Designing a minibinder against a DUF2541 family protein

Our target is a DUF2541 family protein from Rhodobacterales.

Target sequence: MTRLTFSALILALLLPASQAAAAEDRRCRFELAIYTQSQPRKIRRSVVIDAERHKARVRVTRSGSWGADRQTLSNGIDVITFDTATTRETLRIRPTGHAQWDIQYKRPPAAKDHVKGYAGRCGDWRRKK

Starting binder: MKEKFTDKEIEEIQKIMGKIYKKVQEKSKGNEDVMWELFDFFIKVFEEIEKINGKEIKYSEED

A model of the two together, with the target as the first chain:
Amino acid sequence: MTRLTFSALILALLLPASQAAAAEDRRCRFELAIYTQSQPRKIRRSVVIDAERHKARVRVTRSGSWGADRQTLSNGIDVITFDTATTRETLRIRPTGHAQWDIQYKRPPAAKDHVKGYAGRCGDWRRKK
Amino acid sequence: MKEKFTDKEIEEIQKIMGKIYKKVQEKSKGNEDVMWELFDFFIKVFEEIEKINGKEIKYSEED
């Protein structure tokens, strides 16, 4: 007469597994590059940010994909931070959609002139269906 | 009909943007709000040039 209790325990263990499905994404286009010495340049760098709670993935078109941390500051700025082998990179996105992408080099770059960051705009967060 | 911006003129505009960037960064001490507005202004200038020319400004696809 214990088969019903056994089945109830298995059902209860299975229900929480669906929580990982909540996700949203945001699409950004960066159109300005800032350098340490040379003048700002027009660029095009497309990014998709997949996010869930405090975790994200940053996908840079034709460049790569990185796991990232996400937080939203009290002033509404989303901050998304990831590491590459040589840099720590931070995307800061205002509620207006204006975005700044800053690059912190872990070691001084050999070239005196190098990119410091990018500026652009993001669309709204979209929930996945 | 307006004359279009040449590639040389666009390069000169970008050089002036570089001078503006350095002076504004120095005078504002890198104040975040000031720099955000400056970058947005530069992007808008690129957009208006592209509208006038009817084509995108040449760019490099950089990593």
């Amino acid at each position: 007469m214990t088969r019903l209790t056994f089945s109830a325990l298995i059902l209860a263990l299975l229900l929480p597994a669906s929580q990982a499905a909540a996700a949203e994404d945001r699409r950004c286009r960066f159109e300005l590059a800032i350098y340490t010495q040379s003048q700002p340049r027009k660029i095009r760098r497309s990014v998709v940010i997949d996010a869930e709670r405090h975790k994200a993935r940053v996908r840079v078109t034709r460049s790569g994909s990185w796991g990232a941390d996400r937080q939203t500051l009290s002033n509404g700025i989303d901050v998304i931070t990831f590491d590459t082998a040589t840099t720590r990179e931070t995307l800061r996105i205002r509620p207006t959609g204006h975005a700044q992408w800053d690059i912190q080099y872990k070691r001084p770059p050999a070239a005196k002139d190098h990119v410091k960051g990018y500026a652009g705009r993001c669309g709204d967060w979209r929930r996945k269906k | 009909m307006k004359e279009k911006f040449t590639d040389k003129e666009i390069e000169e505009i970008q050089k002036i943007m570089g001078k503006i960037y350095k002076k504004v960064q120095e005078k504002s001490k890198g104040n975040e709000d000031v720099m955000w507005e400056l970058f947005d202004f530069f992007i808008k200038v690129f957009e208006e040039i592209e509208k006038i020319n009817g084509k995108e400004i040449k760019y490099s696809e950089e990593d």

All the structures and outcomes here are computed, so each verdict rests on a predicted interface and none on a measured affinity.

Round 1. We begin with F39Y, in the binder's second helix, and in silico its affinity improves over the starting design. The phenylalanine lies against target L32, I34, Q100 and A119. Tyrosine keeps a ring on this largely nonpolar patch, though Q100 drops out of contact. Elsewhere, binder E47 no longer sits near the like-charged target E31. The new hydroxyl shows no hydrogen bond, so the contacts only partly explain the gain. This variant becomes the parent sequence.

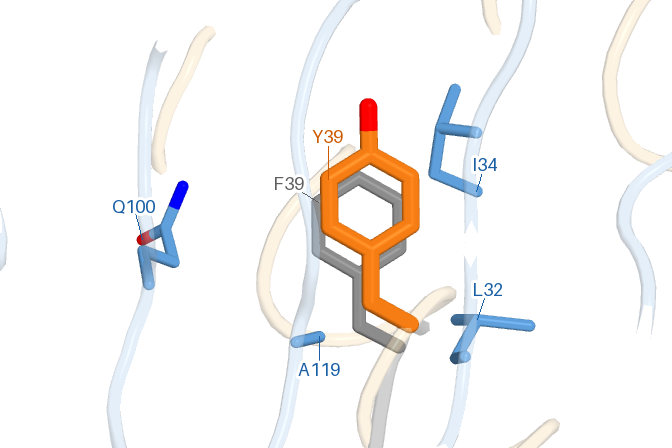
F39Y beside target L32, I34, Q100 and A119, with the old side chain in gray, the new one in orange and target residues in blue. Only one of the repeated predictions is pictured each time, with dashes for its possible hydrogen bonds; only those that persist from model to model count as bonds in the text.

Round 2. Introducing K15N into the first helix sharply lowers predicted affinity. Both lysine and asparagine only graze target Q39, so the cause may be indirect. Binder E11 loses its hold on target Q39 and R41, and binder Y21 gains contact with target P40 but loses its hydrogen bond to K116. Asparagine is a poorer helix former, which could unsettle this stretch.

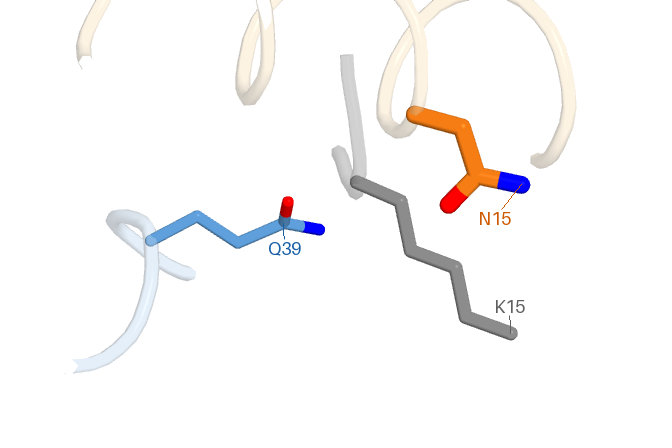
K15N beside target Q39.

Round 3. The computed outcome for W36F and S60A together, against the parent sequence, is a gain. In the second helix, the smaller ring at 36 keeps target R94 and Q100, trades H98 for R92 and A99, and gives up the hydrogen bond to Q100. In the binder's tail loop, S60 only brushes target I43, whereas A60 rests against target R41 and forms a backbone hydrogen bond with K42. Either edit could be responsible, and we carry both forward.

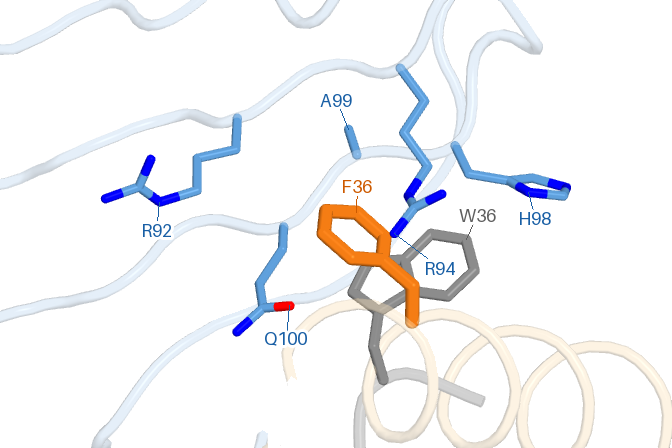
W36F among target R92, R94, H98, A99 and Q100.

Round 4. With E11D, in the first helix, modelled affinity is on par with the parent sequence. Aspartate preserves the hydrogen bond to target Q39 and the salt bridge with R41, suggesting that either length of acid can reach. We keep the glutamate.

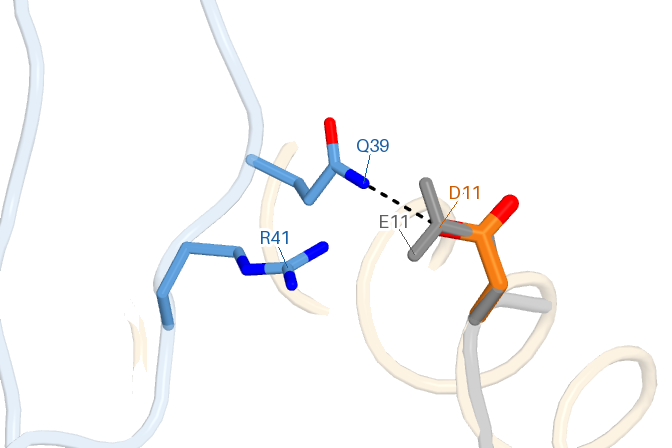
E11D with target Q39 and R41.

Round 5. Introducing Y59F into the tail leaves predicted affinity about the same. Both rings lie along target K42, I43 and R44, so the hydroxyl appears to add little. The parent sequence stands.

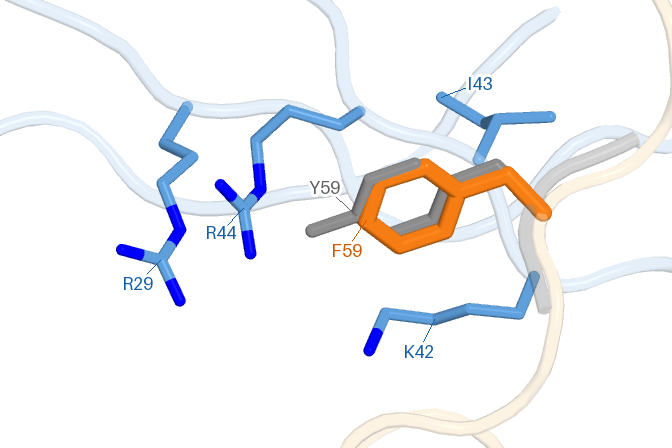
Y59F near target K42, I43 and R44.

Round 6. For Y59P, the predicted outcome against the parent sequence is a gain. Proline lets go of target K42 but stays against I43 and R44. Binder E56 now forms a salt bridge with that lysine, and binder E61 meets target I43. Binder Q14 swaps its hydrogen bond to target R41 for one to the K42 backbone. So a ring as large as tyrosine's seems unnecessary, and proline may stiffen the tail in a useful shape. Y59P joins the parent sequence.

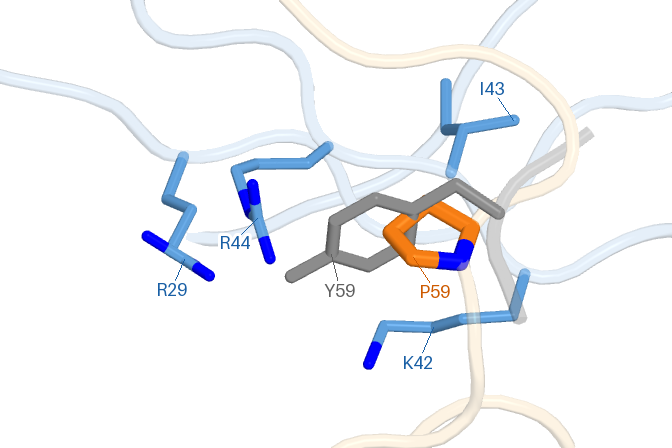
Y59P near target K42, I43 and R44.

Round 7. In silico, D40F, in the second helix, matches the parent sequence in affinity. The aspartate has a hydrogen bond to target H98 and a salt bridge with R121. Phenylalanine gives up both and leans on H98, A119 and G120. Nonpolar contact may compensate, or those bonds may be worth little. We do not keep it.

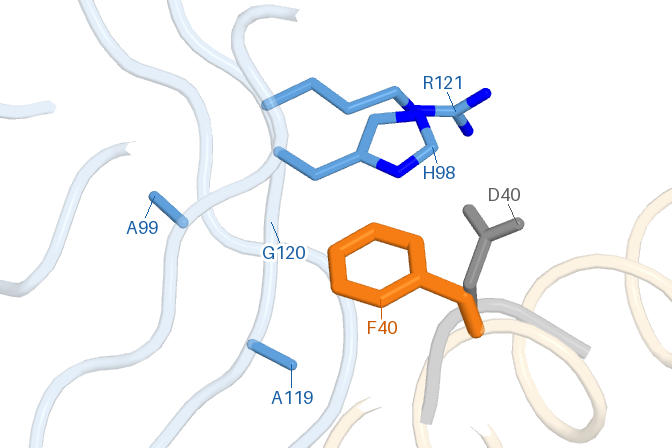
D40F among target H98, A119, G120 and R121.

Round 8. Introducing F42A into the second helix greatly lowers predicted affinity. Alanine still touches target L32, but a methyl group cannot fill the space of a ring. The missing bulk probably weakens the nonpolar center of the interface, or the binder's own core. Binder Q14 and K15 also lose contacts with target K42 and Q39, respectively.

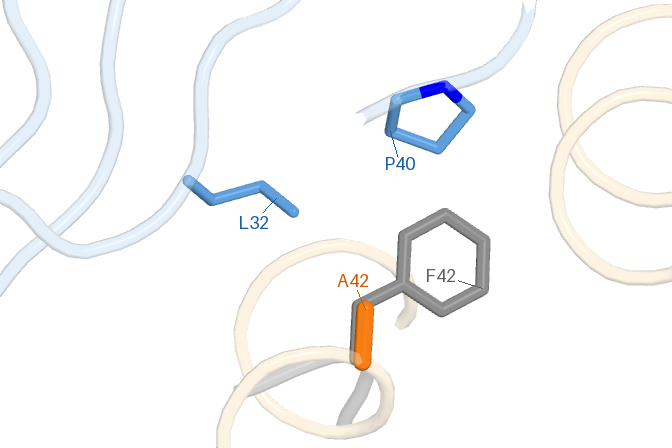
F42A beside target L32 and P40.

Round 9. The modelled outcome for Q14W, in the first helix, is a large loss against the parent sequence. Glutamine lies along target R41 and hydrogen-bonds to the K42 backbone. Tryptophan reaches target L32, P40 and R41 but lacks that bond. Meanwhile, binder E11 loses target Q39 and R41, and binder M17 loses P40. The big ring seems to gain its contacts at its neighbors' expense.

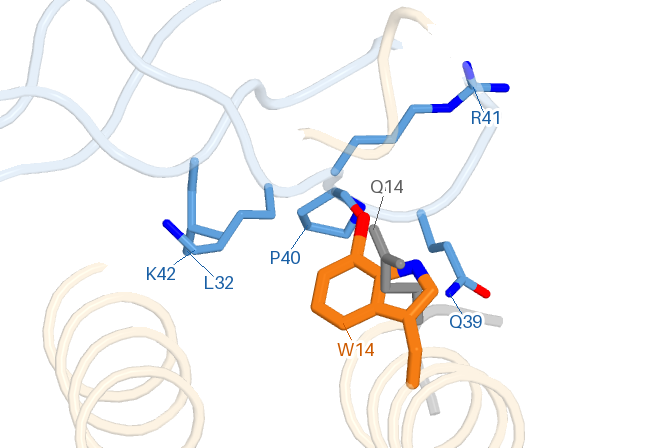
Q14W among target L32, P40, R41 and K42.

Round 10. Y21R, farther along that helix, has a computed affinity level with the parent sequence. Arginine keeps the contact with target I34, presumably through its hydrocarbon stem, but replaces a hydrogen bond to target K116 with a nearby like charge. That apparently costs little, and we stay with tyrosine.

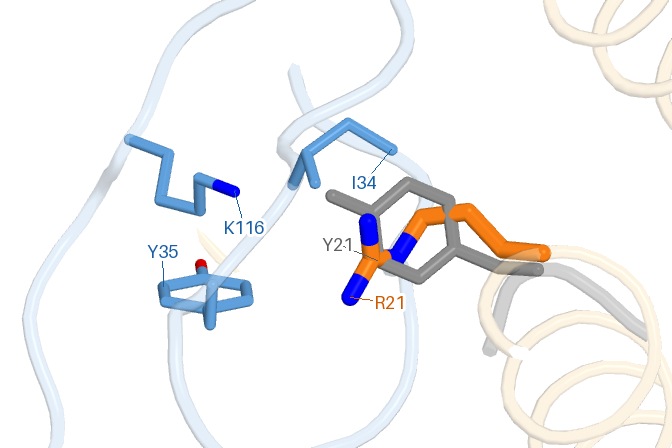
Y21R beside target I34 and K116.

Round 11. Introducing I43E into the second helix lowers predicted affinity. Glutamate touches the same target residues as isoleucine, L32 and A119, but puts a polar group on a nonpolar surface, where shedding water is likely to be costly. Binder F36 also loses contact with target A99, and binder Q14 its bond to the target K42 backbone.

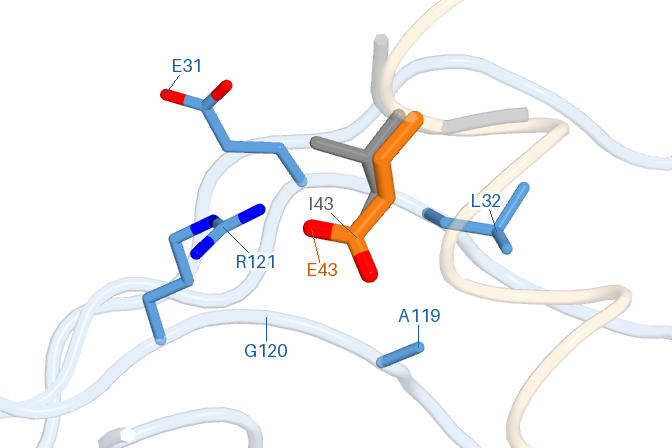
I43E near target E31, L32 and A119.

Round 12. For D63W, at the binder's last residue, the predicted outcome is a heavy loss relative to the parent sequence. D63 pairs its backbone with target R44, hydrogen-bonds to the side chain and backbone of S46, and touches R45 and T61. Tryptophan lands instead by target R27, C28, R29, R121 and C122. The binder shifts on the target, and its E11 and Q14 lose their polar links. The small acid appears to pin the tail in place.

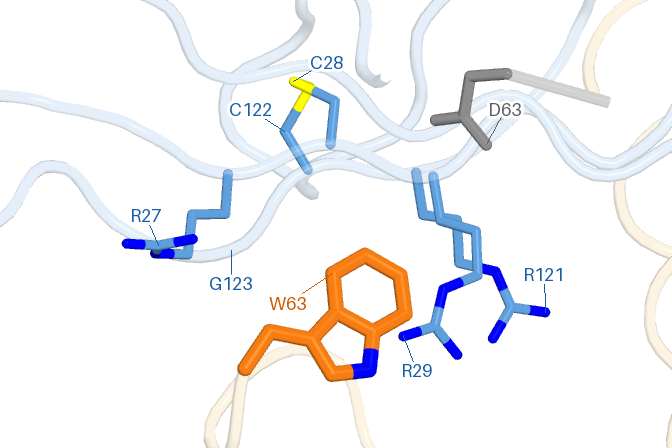
D63W near target R27, C28, R29, R121 and C122, with the old binder overlaid on the new pose.

Round 13. With E50W and I57D together, affinity in silico falls far below the parent sequence. Both original residues engage target K42: E50 by a salt bridge from the second helix, and I57 by nonpolar contact from the tail. The variant cannot be placed reliably, so we have no new contacts to read, and this round cannot divide the blame.

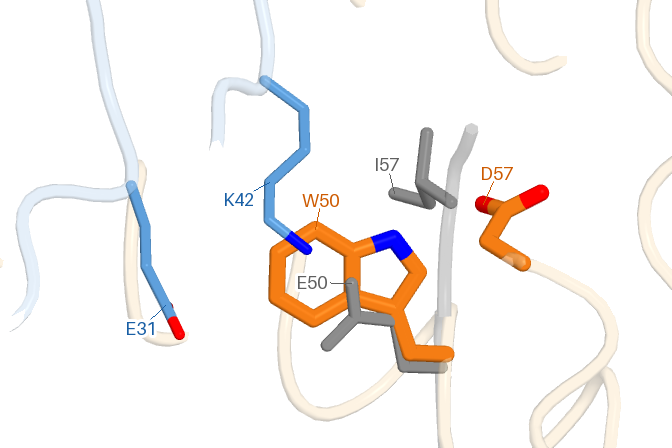
E50W and I57D near target E31 and K42, with the variant overlaid on the earlier design's pose.

Round 14. Introducing D40Y leaves predicted affinity about where it is. Tyrosine rests against target H98 without the aspartate's hydrogen bond or its salt bridge to R121, while binder E61 gains a hydrogen bond to target Y118. As with phenylalanine, those polar bonds seem dispensable. The parent sequence is unchanged.

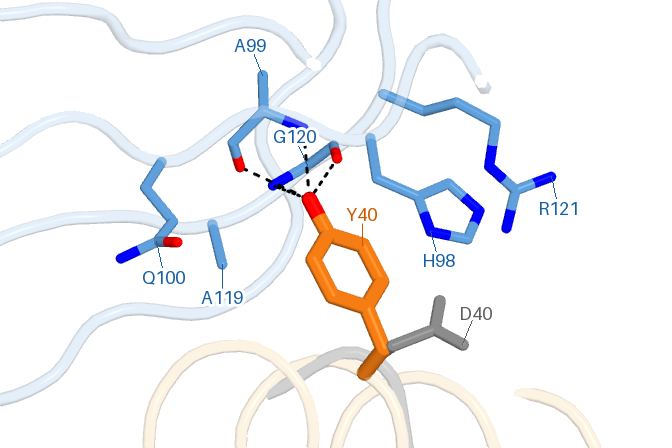
D40Y near target H98, A119 and R121.

Round 15. The computed outcome for I43Q, compared with the parent sequence, is a loss. Glutamine keeps target L32 and A119 and even adds a hydrogen bond to the G120 backbone. Since the neutral amide and the acid both fall short, charge alone is unlikely to be the problem. This spot seems to want a hydrophobic side chain.

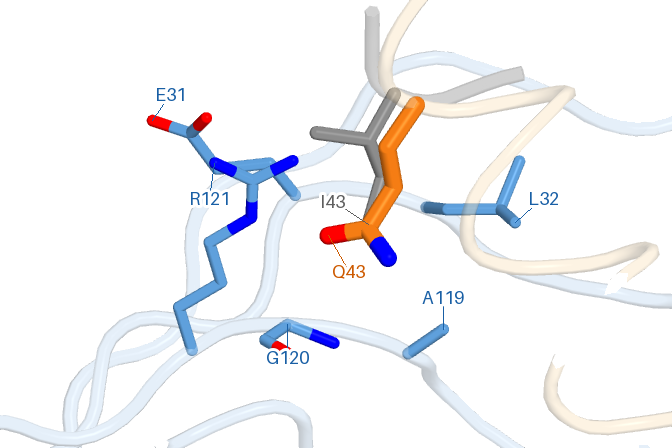
I43Q among target L32, A119 and G120.

Round 16. The modelled affinity of D40S is comparable to that of the parent sequence. Serine hardly reaches target H98, and target R121 loses its salt bridges to both binder positions 40 and 47. With a small side chain doing as well as the rings, position 40 probably contributes little. We keep the aspartate.

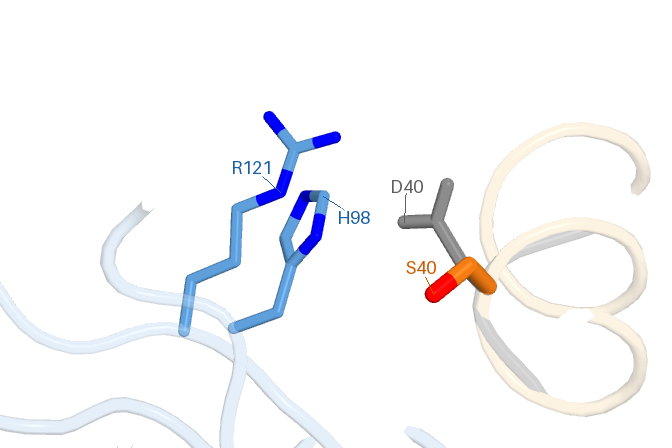
D40S near target H98 and R121.

Round 17. Introducing E56L into the tail has little effect on predicted affinity. Glutamate forms salt bridges with target R29, K42 and R44, whereas leucine only skims R44. Salt bridges exposed to water often give little net benefit, which may be the case here. Again the parent sequence stands.

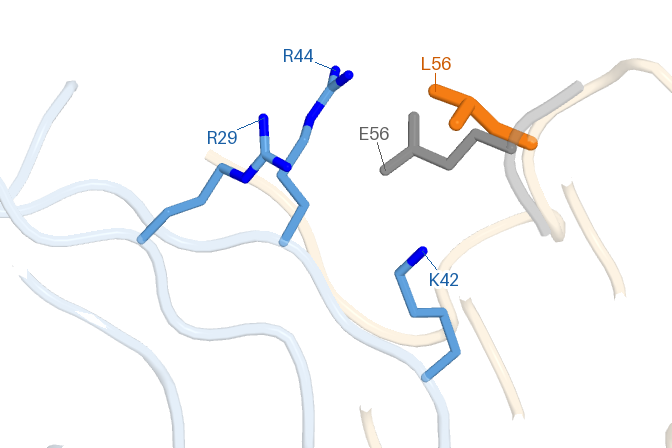
E56L near target R29, K42 and R44.

Round 18. For I57E, the predicted outcome against the parent sequence is a large loss. Isoleucine lies against target K42, and with glutamate there the model finds no dependable placement for the binder. An acid beside a lysine sounds attractive, but lysine also has a long hydrocarbon stem, which I57 may need to cover. An acid at 57 could likewise account for round 13, leaving the effect of E50W unknown.

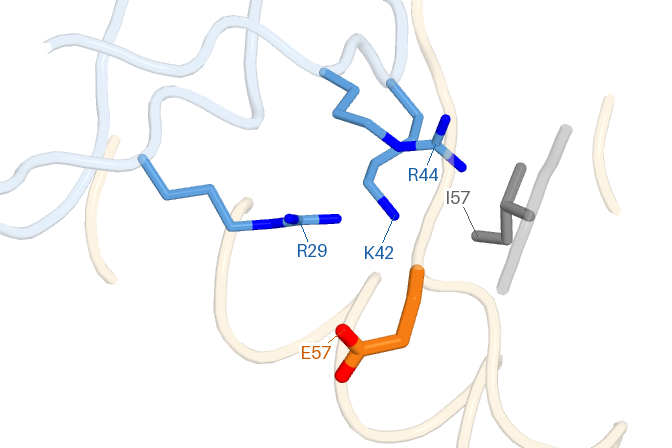
I57E near target R29, K42 and R44, with the variant overlaid on the earlier design's pose.

Our best design is the one from round 6, carrying W36F, F39Y, Y59P and S60A. Its interface is modelled with confidence, and its predicted binding is far better than that of the starting design.

Final binder: MKEKFTDKEIEEIQKIMGKIYKKVQEKSKGNEDVMFELYDFFIKVFEEIEKINGKEIKPAEED

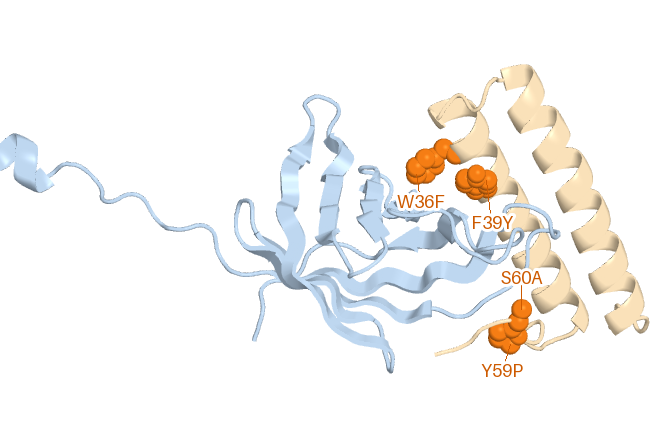
The whole final complex, with the target in pale blue, the binder in pale orange and side chains that differ from the start as orange spheres.

So what does this target want? The predictions favor ring and hydrophobic side chains over its L32, I34 and A119 patch: tyrosine at binder 39, a bulky phenylalanine at 42 and isoleucine at 43. Along target R41 to S46, they favor a close-fitting tail, with hydrophobic I57, proline at 59 and the small, hydrogen-bonding D63. F36 and A60 are favored as a pair. In the first helix, they favor keeping Q14 and K15, with either acid at 11 facing target Q39 and R41.

Binder positions 21, 40 and 56 tolerate the replacements tried, even at the cost of hydrogen bonds or salt bridges. What the predictions disfavor is shrinking 42 to alanine, making 43 polar, putting an acid at 57, placing asparagine at 15, or putting tryptophan at 14 or 63. Although the target's surface is rich in arginine and lysine, the models suggest that nonpolar fit and a well-seated tail matter more than extra negative charge.